The binder studied here, a nanobody (VHH), covers a largely helical surface on an HTH cro/C1-type domain-containing protein from Actinomycetes. The patch runs from the end of one helix, through a short loop with exposed backbone, and across two more helices, where small nonpolar side chains lie among polar and charged ones. All the structures and binding effects described are predicted by computation; none was measured in a laboratory.

Target sequence: MPIVVDVDVMLAKRKMSVGELAERVGITPANLAVLKNGRAKAVRFTTLAALCEALACQPGDLLRWEPEGPP

Starting binder: EVQLLESGGGLVQPGGSLRLSCAASGFTFSNYVMSWVRQAPGKGPEWVSGIGGSGRYTHYARSVKGRFTISRDNSKNTLYLQMNSLRAEDTAVYYCARVSFDHPGDPSKFKIVYRGQGTLVTVSS

Predicted complex (target, then binder):
Amino acid sequence: MPIVVDVDVMLAKRKMSVGELAERVGITPANLAVLKNGRAKAVRFTTLAALCEALACQPGDLLRWEPEGPP
Amino acid sequence: EVQLLESGGGLVQPGGSLRLSCAASGFTFSNYVMSWVRQAPGKGPEWVSGIGGSGRYTHYARSVKGRFTISRDNSKNTLYLQMNSLRAEDTAVYYCARVSFDHPGDPSKFKIVYRGQGTLVTVSS
Repeated sequence: MPIVVDVDVMLAKRKMSVGELAERVGITPANLAVLKNGRAKAVRFTTLAALCEALACQPGDLLRWEPEGPP
Repeated sequence: EVQLLESGGGLVQPGGSLRLSCAASGFTFSNYVMSWVRQAPGKGPEWVSGIGGSGRYTHYARSVKGRFTISRDNSKNTLYLQMNSLRAEDTAVYYCARVSFDHPGDPSKFKIVYRGQGTLVTVSS
């Protein structure tokens, strides 16, 4: 049951591309996709803070617990 | 064009202090996480410290935590590293950098996207 990082709504609200977010935060687009797809084993709180700062949001806007993940 | 220019390196005795500076241009400095990376002779690059765009969040490699302080002045487009209690193993070329981490939660796997020429820090008695 993964914790999922969902940035798509915030990217749309801020009119920011995935590429720009990745560059600002200092992670690759593939790394961001690993987080978003629930495959990440961990994320550093400093990475989470950088995401929140770039998107002007709170961790709760980005994180979701999903009782049933993708197969 | 992204440009990063480090300065402030030199020769210092063990236990001494140095402050490194990095002048940034060619990008909106305050939007980006910035890092210091060092490379000792004959070794690969080692990530040392990082700071968020606003300067409110910092993190450090275990080897330097408590001794080094990263900071930034966004009004001057400048990144800093205050190095205290220097040890011989801190001898390296220090680079101001934008890095990219390949894996969530693992800072040991990173690429340097941009860096300057570096500034040499030598810690020797």

Residues are numbered sequentially along each chain, not by an antibody scheme. Of the binder's three recognition loops, CDR1 meets target Glu23, Arg24 and Val25, and CDR2 faces the target helix bearing Thr46, Ala49 and Glu53. CDR3 follows the target's loop from Gly26 to Thr28 and reaches its Asn31, Val34, Leu35 and Arg44. Each round makes one replacement in the template, meaning the best design so far, and is judged against it.

Round 1. Binder His59 in CDR2 rests against target Thr46 and hydrogen-bonds to it. What does H59Y do?

Result: The variant ranks worse, and the starting design remains the template. Tyr59 cannot be placed reliably, so its contacts are unknown. Its longer ring may not fit where histidine does.

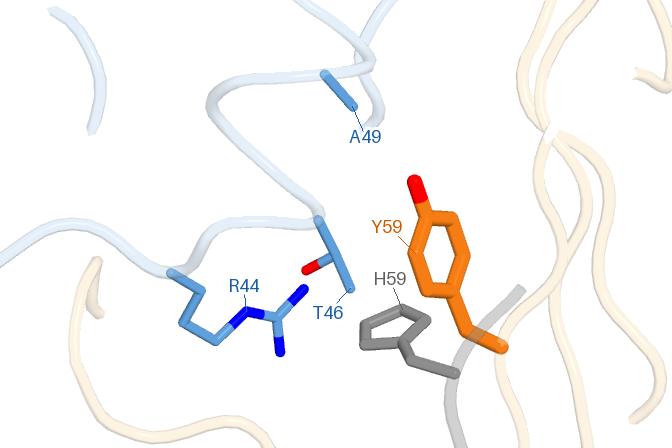
H59Y near target Arg44, Thr46 and Ala49, with the old side chain gray, the new one orange and target residues blue. Each close-up shows one of several predicted models, with close polar atoms joined by dashes; the text goes by what most predictions agree on, which may be fewer bonds.

Round 2. Binder Gly52 in CDR2 only grazes target Glu53. How does G52Y fare?

Result: Predicted affinity falls, and the replacement is dropped. The model gives no dependable arrangement for Tyr52, but a bulky aromatic group plausibly needs more room than the facing helix leaves.

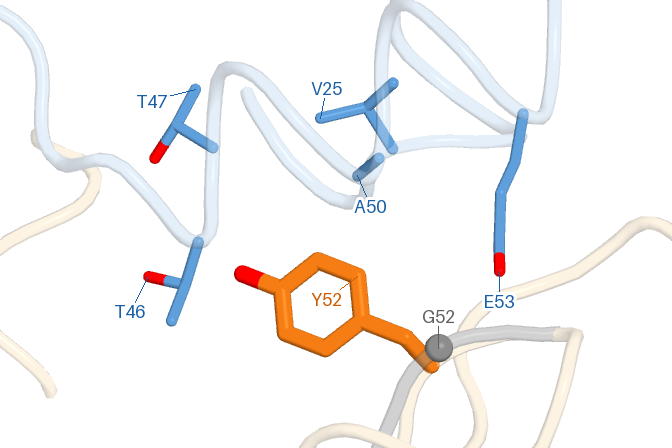
G52Y with target Val25, Thr46, Thr47, Ala50 and Glu53.

Round 3. What happens with G52T, at the same glycine just within reach of target Glu53?

Result: This design ranks far better and becomes the template. Thr52 sits against target Ala50 and hydrogen-bonds to Glu53. Threonine offers a methyl group suited to alanine and a hydroxyl suited to a carboxylate, and it is probably compact enough to fit where tyrosine does not.

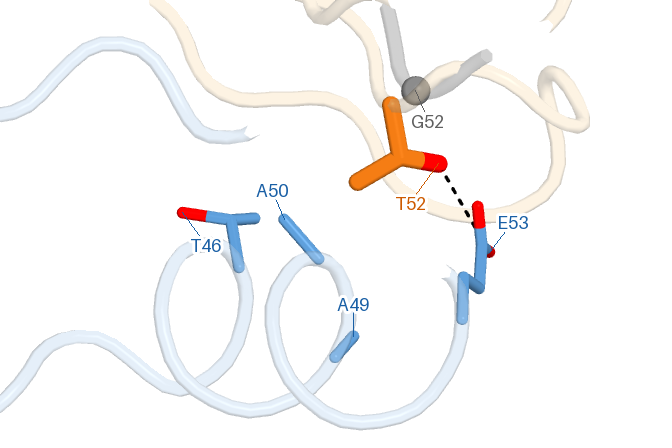
G52T beside target Thr46, Ala49, Ala50 and Glu53.

Round 4. Binder Ser100 in CDR3 hydrogen-bonds to the backbone of target Thr28. What follows from S100P?

Result: The replacement is predicted to destabilize the complex greatly, so serine stays. No trustworthy pose emerges. Proline has no hydroxyl to make that bond, and its ring restricts the backbone, which could distort this part of CDR3.

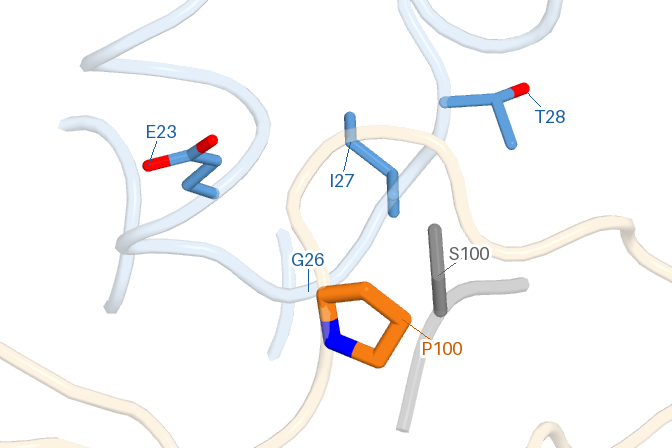
S100P laid onto the template's pose, with target Glu23, Gly26, Ile27 and Thr28.

Round 5. The backbone of binder Phe101 in CDR3 hydrogen-bonds to target Asn31 and to the backbone of target Gly26 and Thr28. How does F101M compare?

Result: It is far inferior by the score and is set aside. Met101 keeps those bonds, but binder Pro104 loses contact with target Val34, Leu35 and Ala40. This suggests that the phenyl ring supports the loop shape that presents Pro104 to the target.

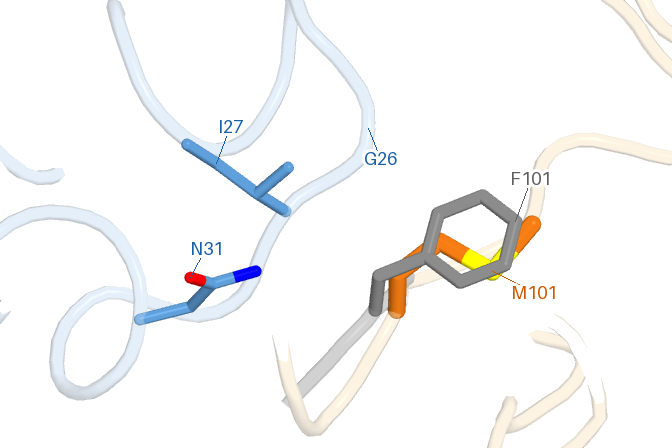
F101M alongside target Gly26, Ile27 and Asn31.

Round 6. Binder His103 in CDR3 makes only marginal contact with target Asn31. What is the effect of H103S?

Result: Predicted affinity is about unchanged, and the template keeps histidine. The backbone of Ser103 hydrogen-bonds to target Asn31, and binder Ser100 gains a bond to the backbone of target Ile27. The added bonds bring no clear benefit, perhaps because they merely replace bonds to water.

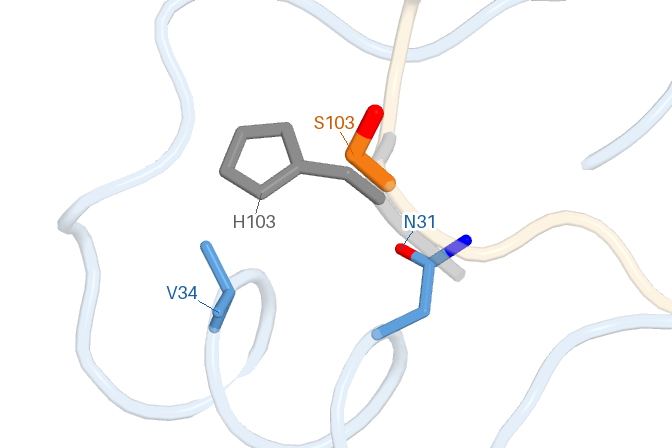
H103S near target Asn31 and Val34.

Round 7. Binder Tyr32 in CDR1 lies against target Glu23 and Arg24. Where does Y32L rank?

Result: It ranks far worse, and tyrosine is retained. The position of Leu32 is uncertain. A flat ring can lie along the long side chains of glutamate and arginine, and branched leucine may be unable to cover them in the same way.

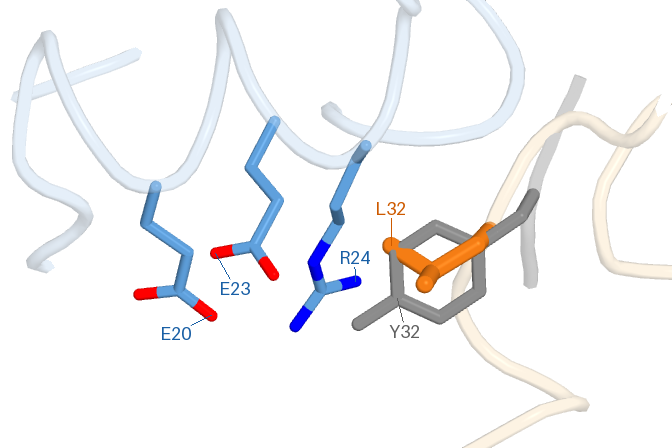
Y32L with target Glu20, Glu23 and Arg24.

Round 8. Binder Ser54 in CDR2 hydrogen-bonds to target Glu53 through both its backbone and its side chain. What does S54E change?

Result: Predicted affinity falls, so Ser54 stays. Glu54 keeps the backbone bond and leans on target Glu53, and binder Gly53 gains a backbone bond to that residue, but the side-chain bond is gone. Losing the hydroxyl and bringing two negative charges together are the likely costs.

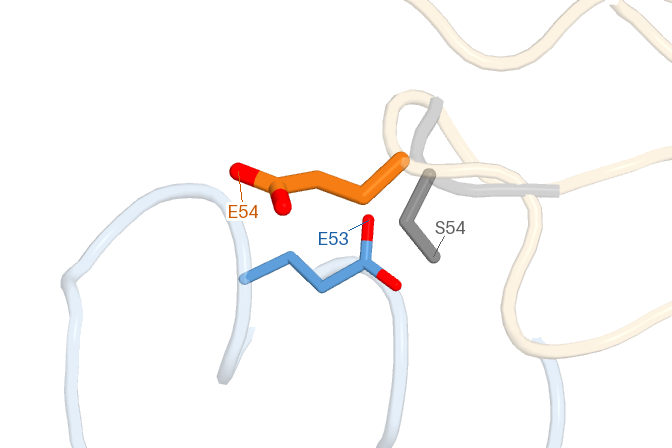
S54E facing target Glu53.

Round 9. In the template carrying Thr52, binder His59 rests against target Arg44 and Thr46. How does H59Y do in this setting?

Result: The variant is far inferior by the score and is not kept. Once again tyrosine has no reliable placement. A loss in both backgrounds suggests that this site suits the smaller histidine ring.

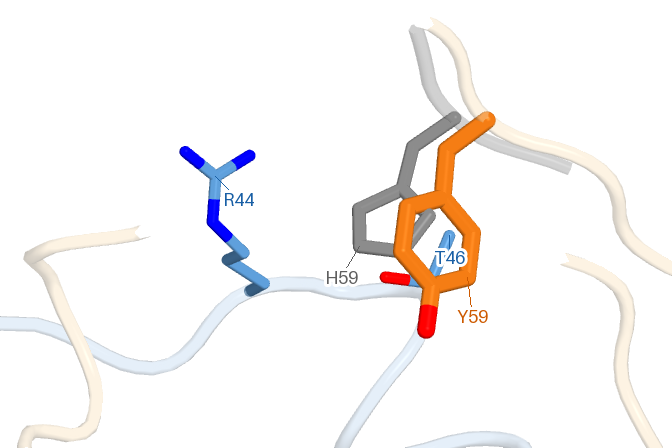
H59Y beside target Arg44 and Thr46.

Round 10. Binder Val99 in CDR3 scarcely reaches target Gly26. What comes of V99S?

Result: Predicted affinity falls sharply, and valine remains. The variant's pose is unresolved, and the slight original contact does not explain the loss. Valine may brace the base of CDR3 from within the binder, a job that a small polar serine would do poorly.

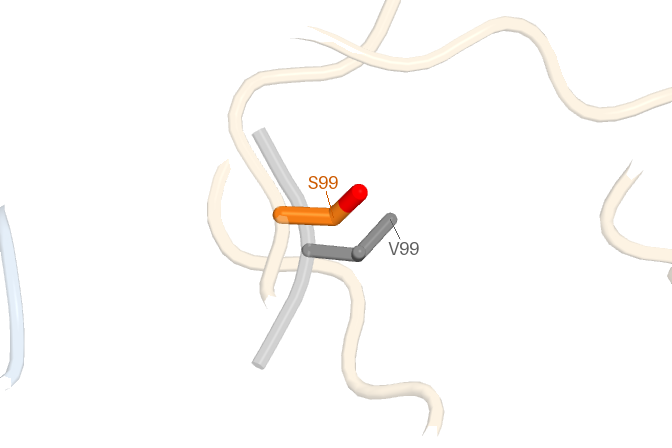
V99S laid onto the template's pose, with no target residue close enough to be drawn.

Round 11. Binder Gly53 in CDR2 just brushes target Glu53 in the template. How does G53Q fare?

Result: The replacement is predicted to stabilize the complex, making G52T + G53Q the template. Gln53 lies against target Ala50 and hydrogen-bonds to its backbone, while its own backbone bonds to target Glu53. Binder Tyr57 also gains contact with target Thr46. Glutamine's flexible arm and amide tip seem to reach a partner that glycine cannot.

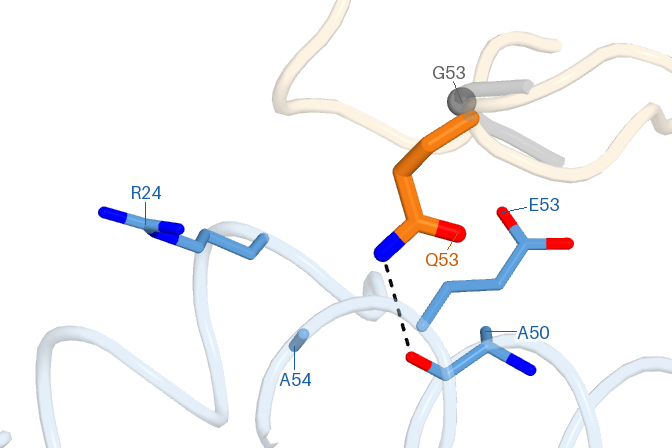
G53Q among target Arg24, Ala50, Glu53 and Ala54.

Round 12. The binder's own Asn31, in CDR1, touches target Arg24. What does N31Q do?

Result: The two designs rank about level, and asparagine stays. Gln31 touches the same arginine, so lengthening the side chain by one carbon appears to matter little.

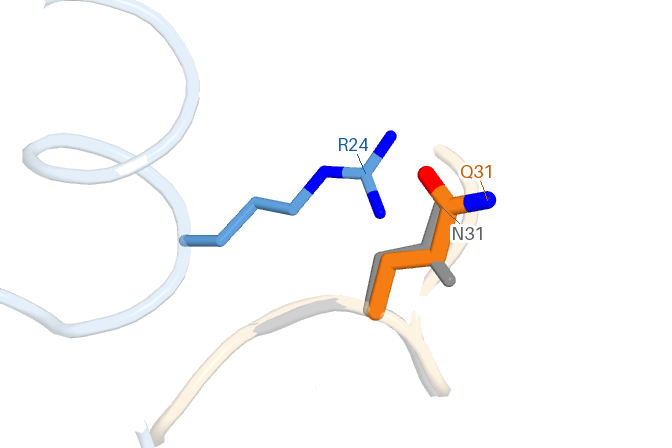
N31Q next to target Arg24.

Round 13. Binder His103 still only skims target Asn31. What happens with H103D?

Result: Predicted affinity holds roughly steady, and the template is unchanged. Asp103 has the same faint contact, and its negative charge probably lies too far from any partner to count.

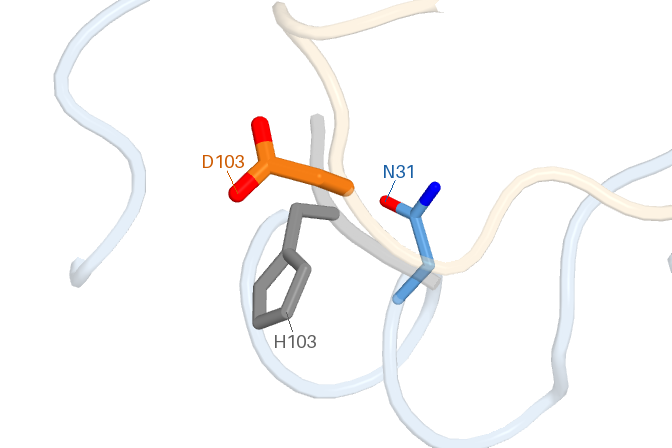
H103D near target Asn31.

Round 14. Binder Gln53 rests on target Ala50 and forms hydrogen bonds with that residue's backbone and with target Glu53. How does Q53F compare?

Result: It ranks far worse, so glutamine is carried forward. Phe53 cannot be positioned with confidence. Its ring is unable to replace the amide's hydrogen bond and may be too wide and rigid for the space.

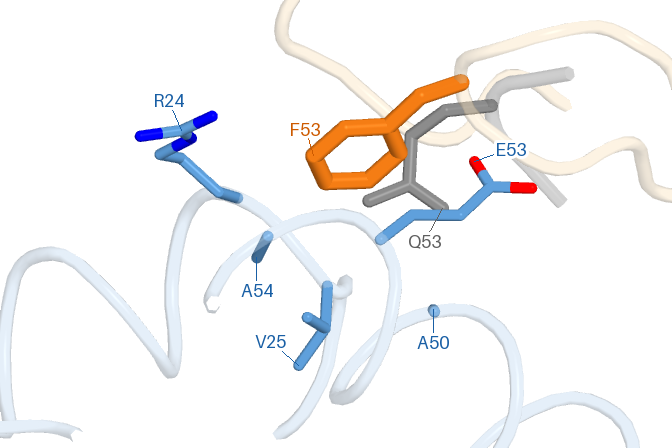
Q53F with target Arg24, Val25, Ala50, Glu53 and Ala54.

Round 15. Binder Tyr32 continues to cover target Glu23 and Arg24. What is the effect of Y32F?

Result: The variant is about equal by the score, and the template keeps tyrosine. Phe32 covers the same two residues. Taken with the leucine result, this implies that the aromatic ring matters and the hydroxyl is dispensable.

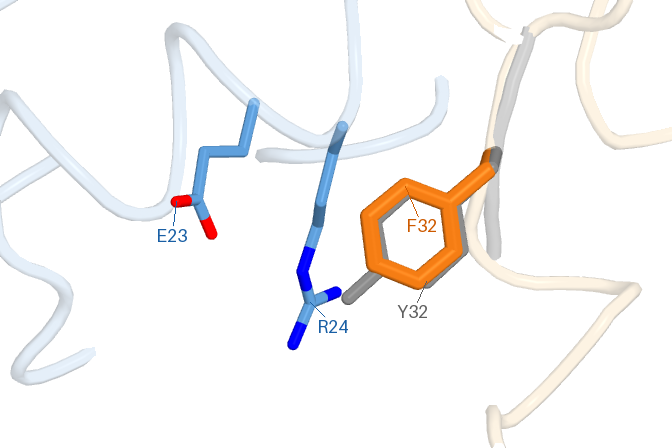
Y32F beside target Glu23 and Arg24.

Round 16. What does H103N do to binder His103's glancing contact with target Asn31, and to the ranking?

Result: The ranking hardly moves, and histidine stays. Asn103 remains at the fringe of target Asn31, while binder Tyr57 loses contact with target Thr46 at no evident cost. With serine, aspartate and asparagine all comparable to histidine, this side chain seems to contribute little.

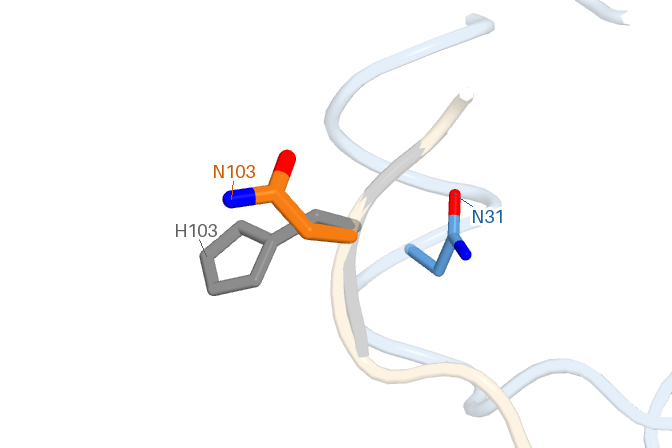
H103N alongside target Asn31.

Round 17. Binder Pro104 in CDR3 nestles against target Asn31, Val34, Leu35 and Ala40. Where does P104L rank?

Result: It ranks far worse and is discarded. Leu104 makes a backbone hydrogen bond to target Asn31, but proline's close packing disappears. Binder Tyr57 also loses target Thr46, and binder Pro107 loses target Arg44. Proline probably both fits this mostly nonpolar patch and stiffens the loop, so hydrophobicity alone is no substitute.

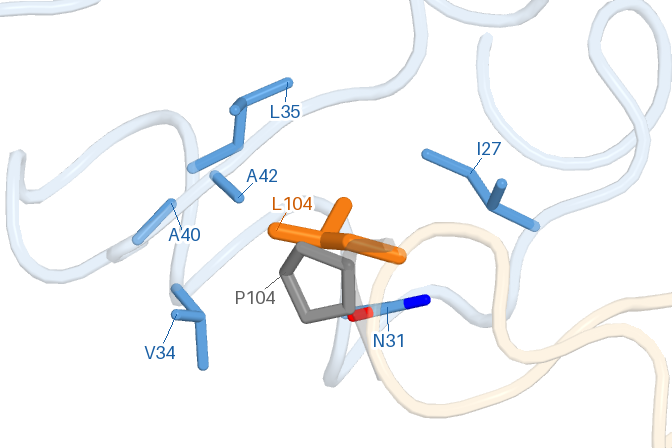
P104L with target Ile27, Asn31, Val34, Leu35, Ala40 and Ala42.

The best design of the series is G52T + G53Q. It ranks far better than the start, and its interface is predicted with moderate confidence.

Final binder: EVQLLESGGGLVQPGGSLRLSCAASGFTFSNYVMSWVRQAPGKGPEWVSGITQSGRYTHYARSVKGRFTISRDNSKNTLYLQMNSLRAEDTAVYYCARVSFDHPGDPSKFKIVYRGQGTLVTVSS

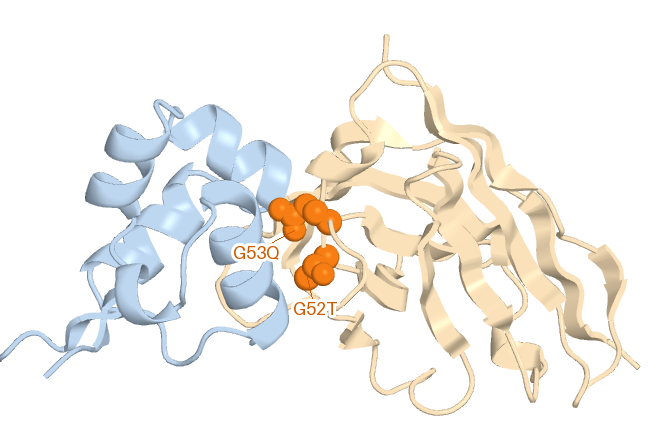
The whole final complex, with the target pale blue, the binder pale orange and the side chains that differ from the start as orange spheres.

Against the target helix bearing Ala50 and Glu53, the predictions favor uncharged hydrogen-bonding side chains in CDR2. Binder Thr52 and Ser54 offer hydroxyls to target Glu53, and binder Gln53 reaches the backbone of target Ala50. The aromatic rings tried at binder positions 52 and 53 are disfavored, as is glutamate at 54. Nearby, binder Tyr57 covers target Phe45, Thr46 and Ala49, though no round varies it, and histidine is preferred to tyrosine at binder position 59.

In CDR1, the predictions favor an aromatic ring at binder position 32, either tyrosine or phenylalanine, over target Glu23 and Arg24. In CDR3, they favor keeping Ser100's hydroxyl and Phe101's backbone against the target loop, and Pro104 on the patch around target Val34 and Leu35. Val99 and the Phe101 ring are also best kept, probably for the shape they give the loop. Binder positions 31 and 103 accept the polar replacements tried, with no clear change in predicted affinity.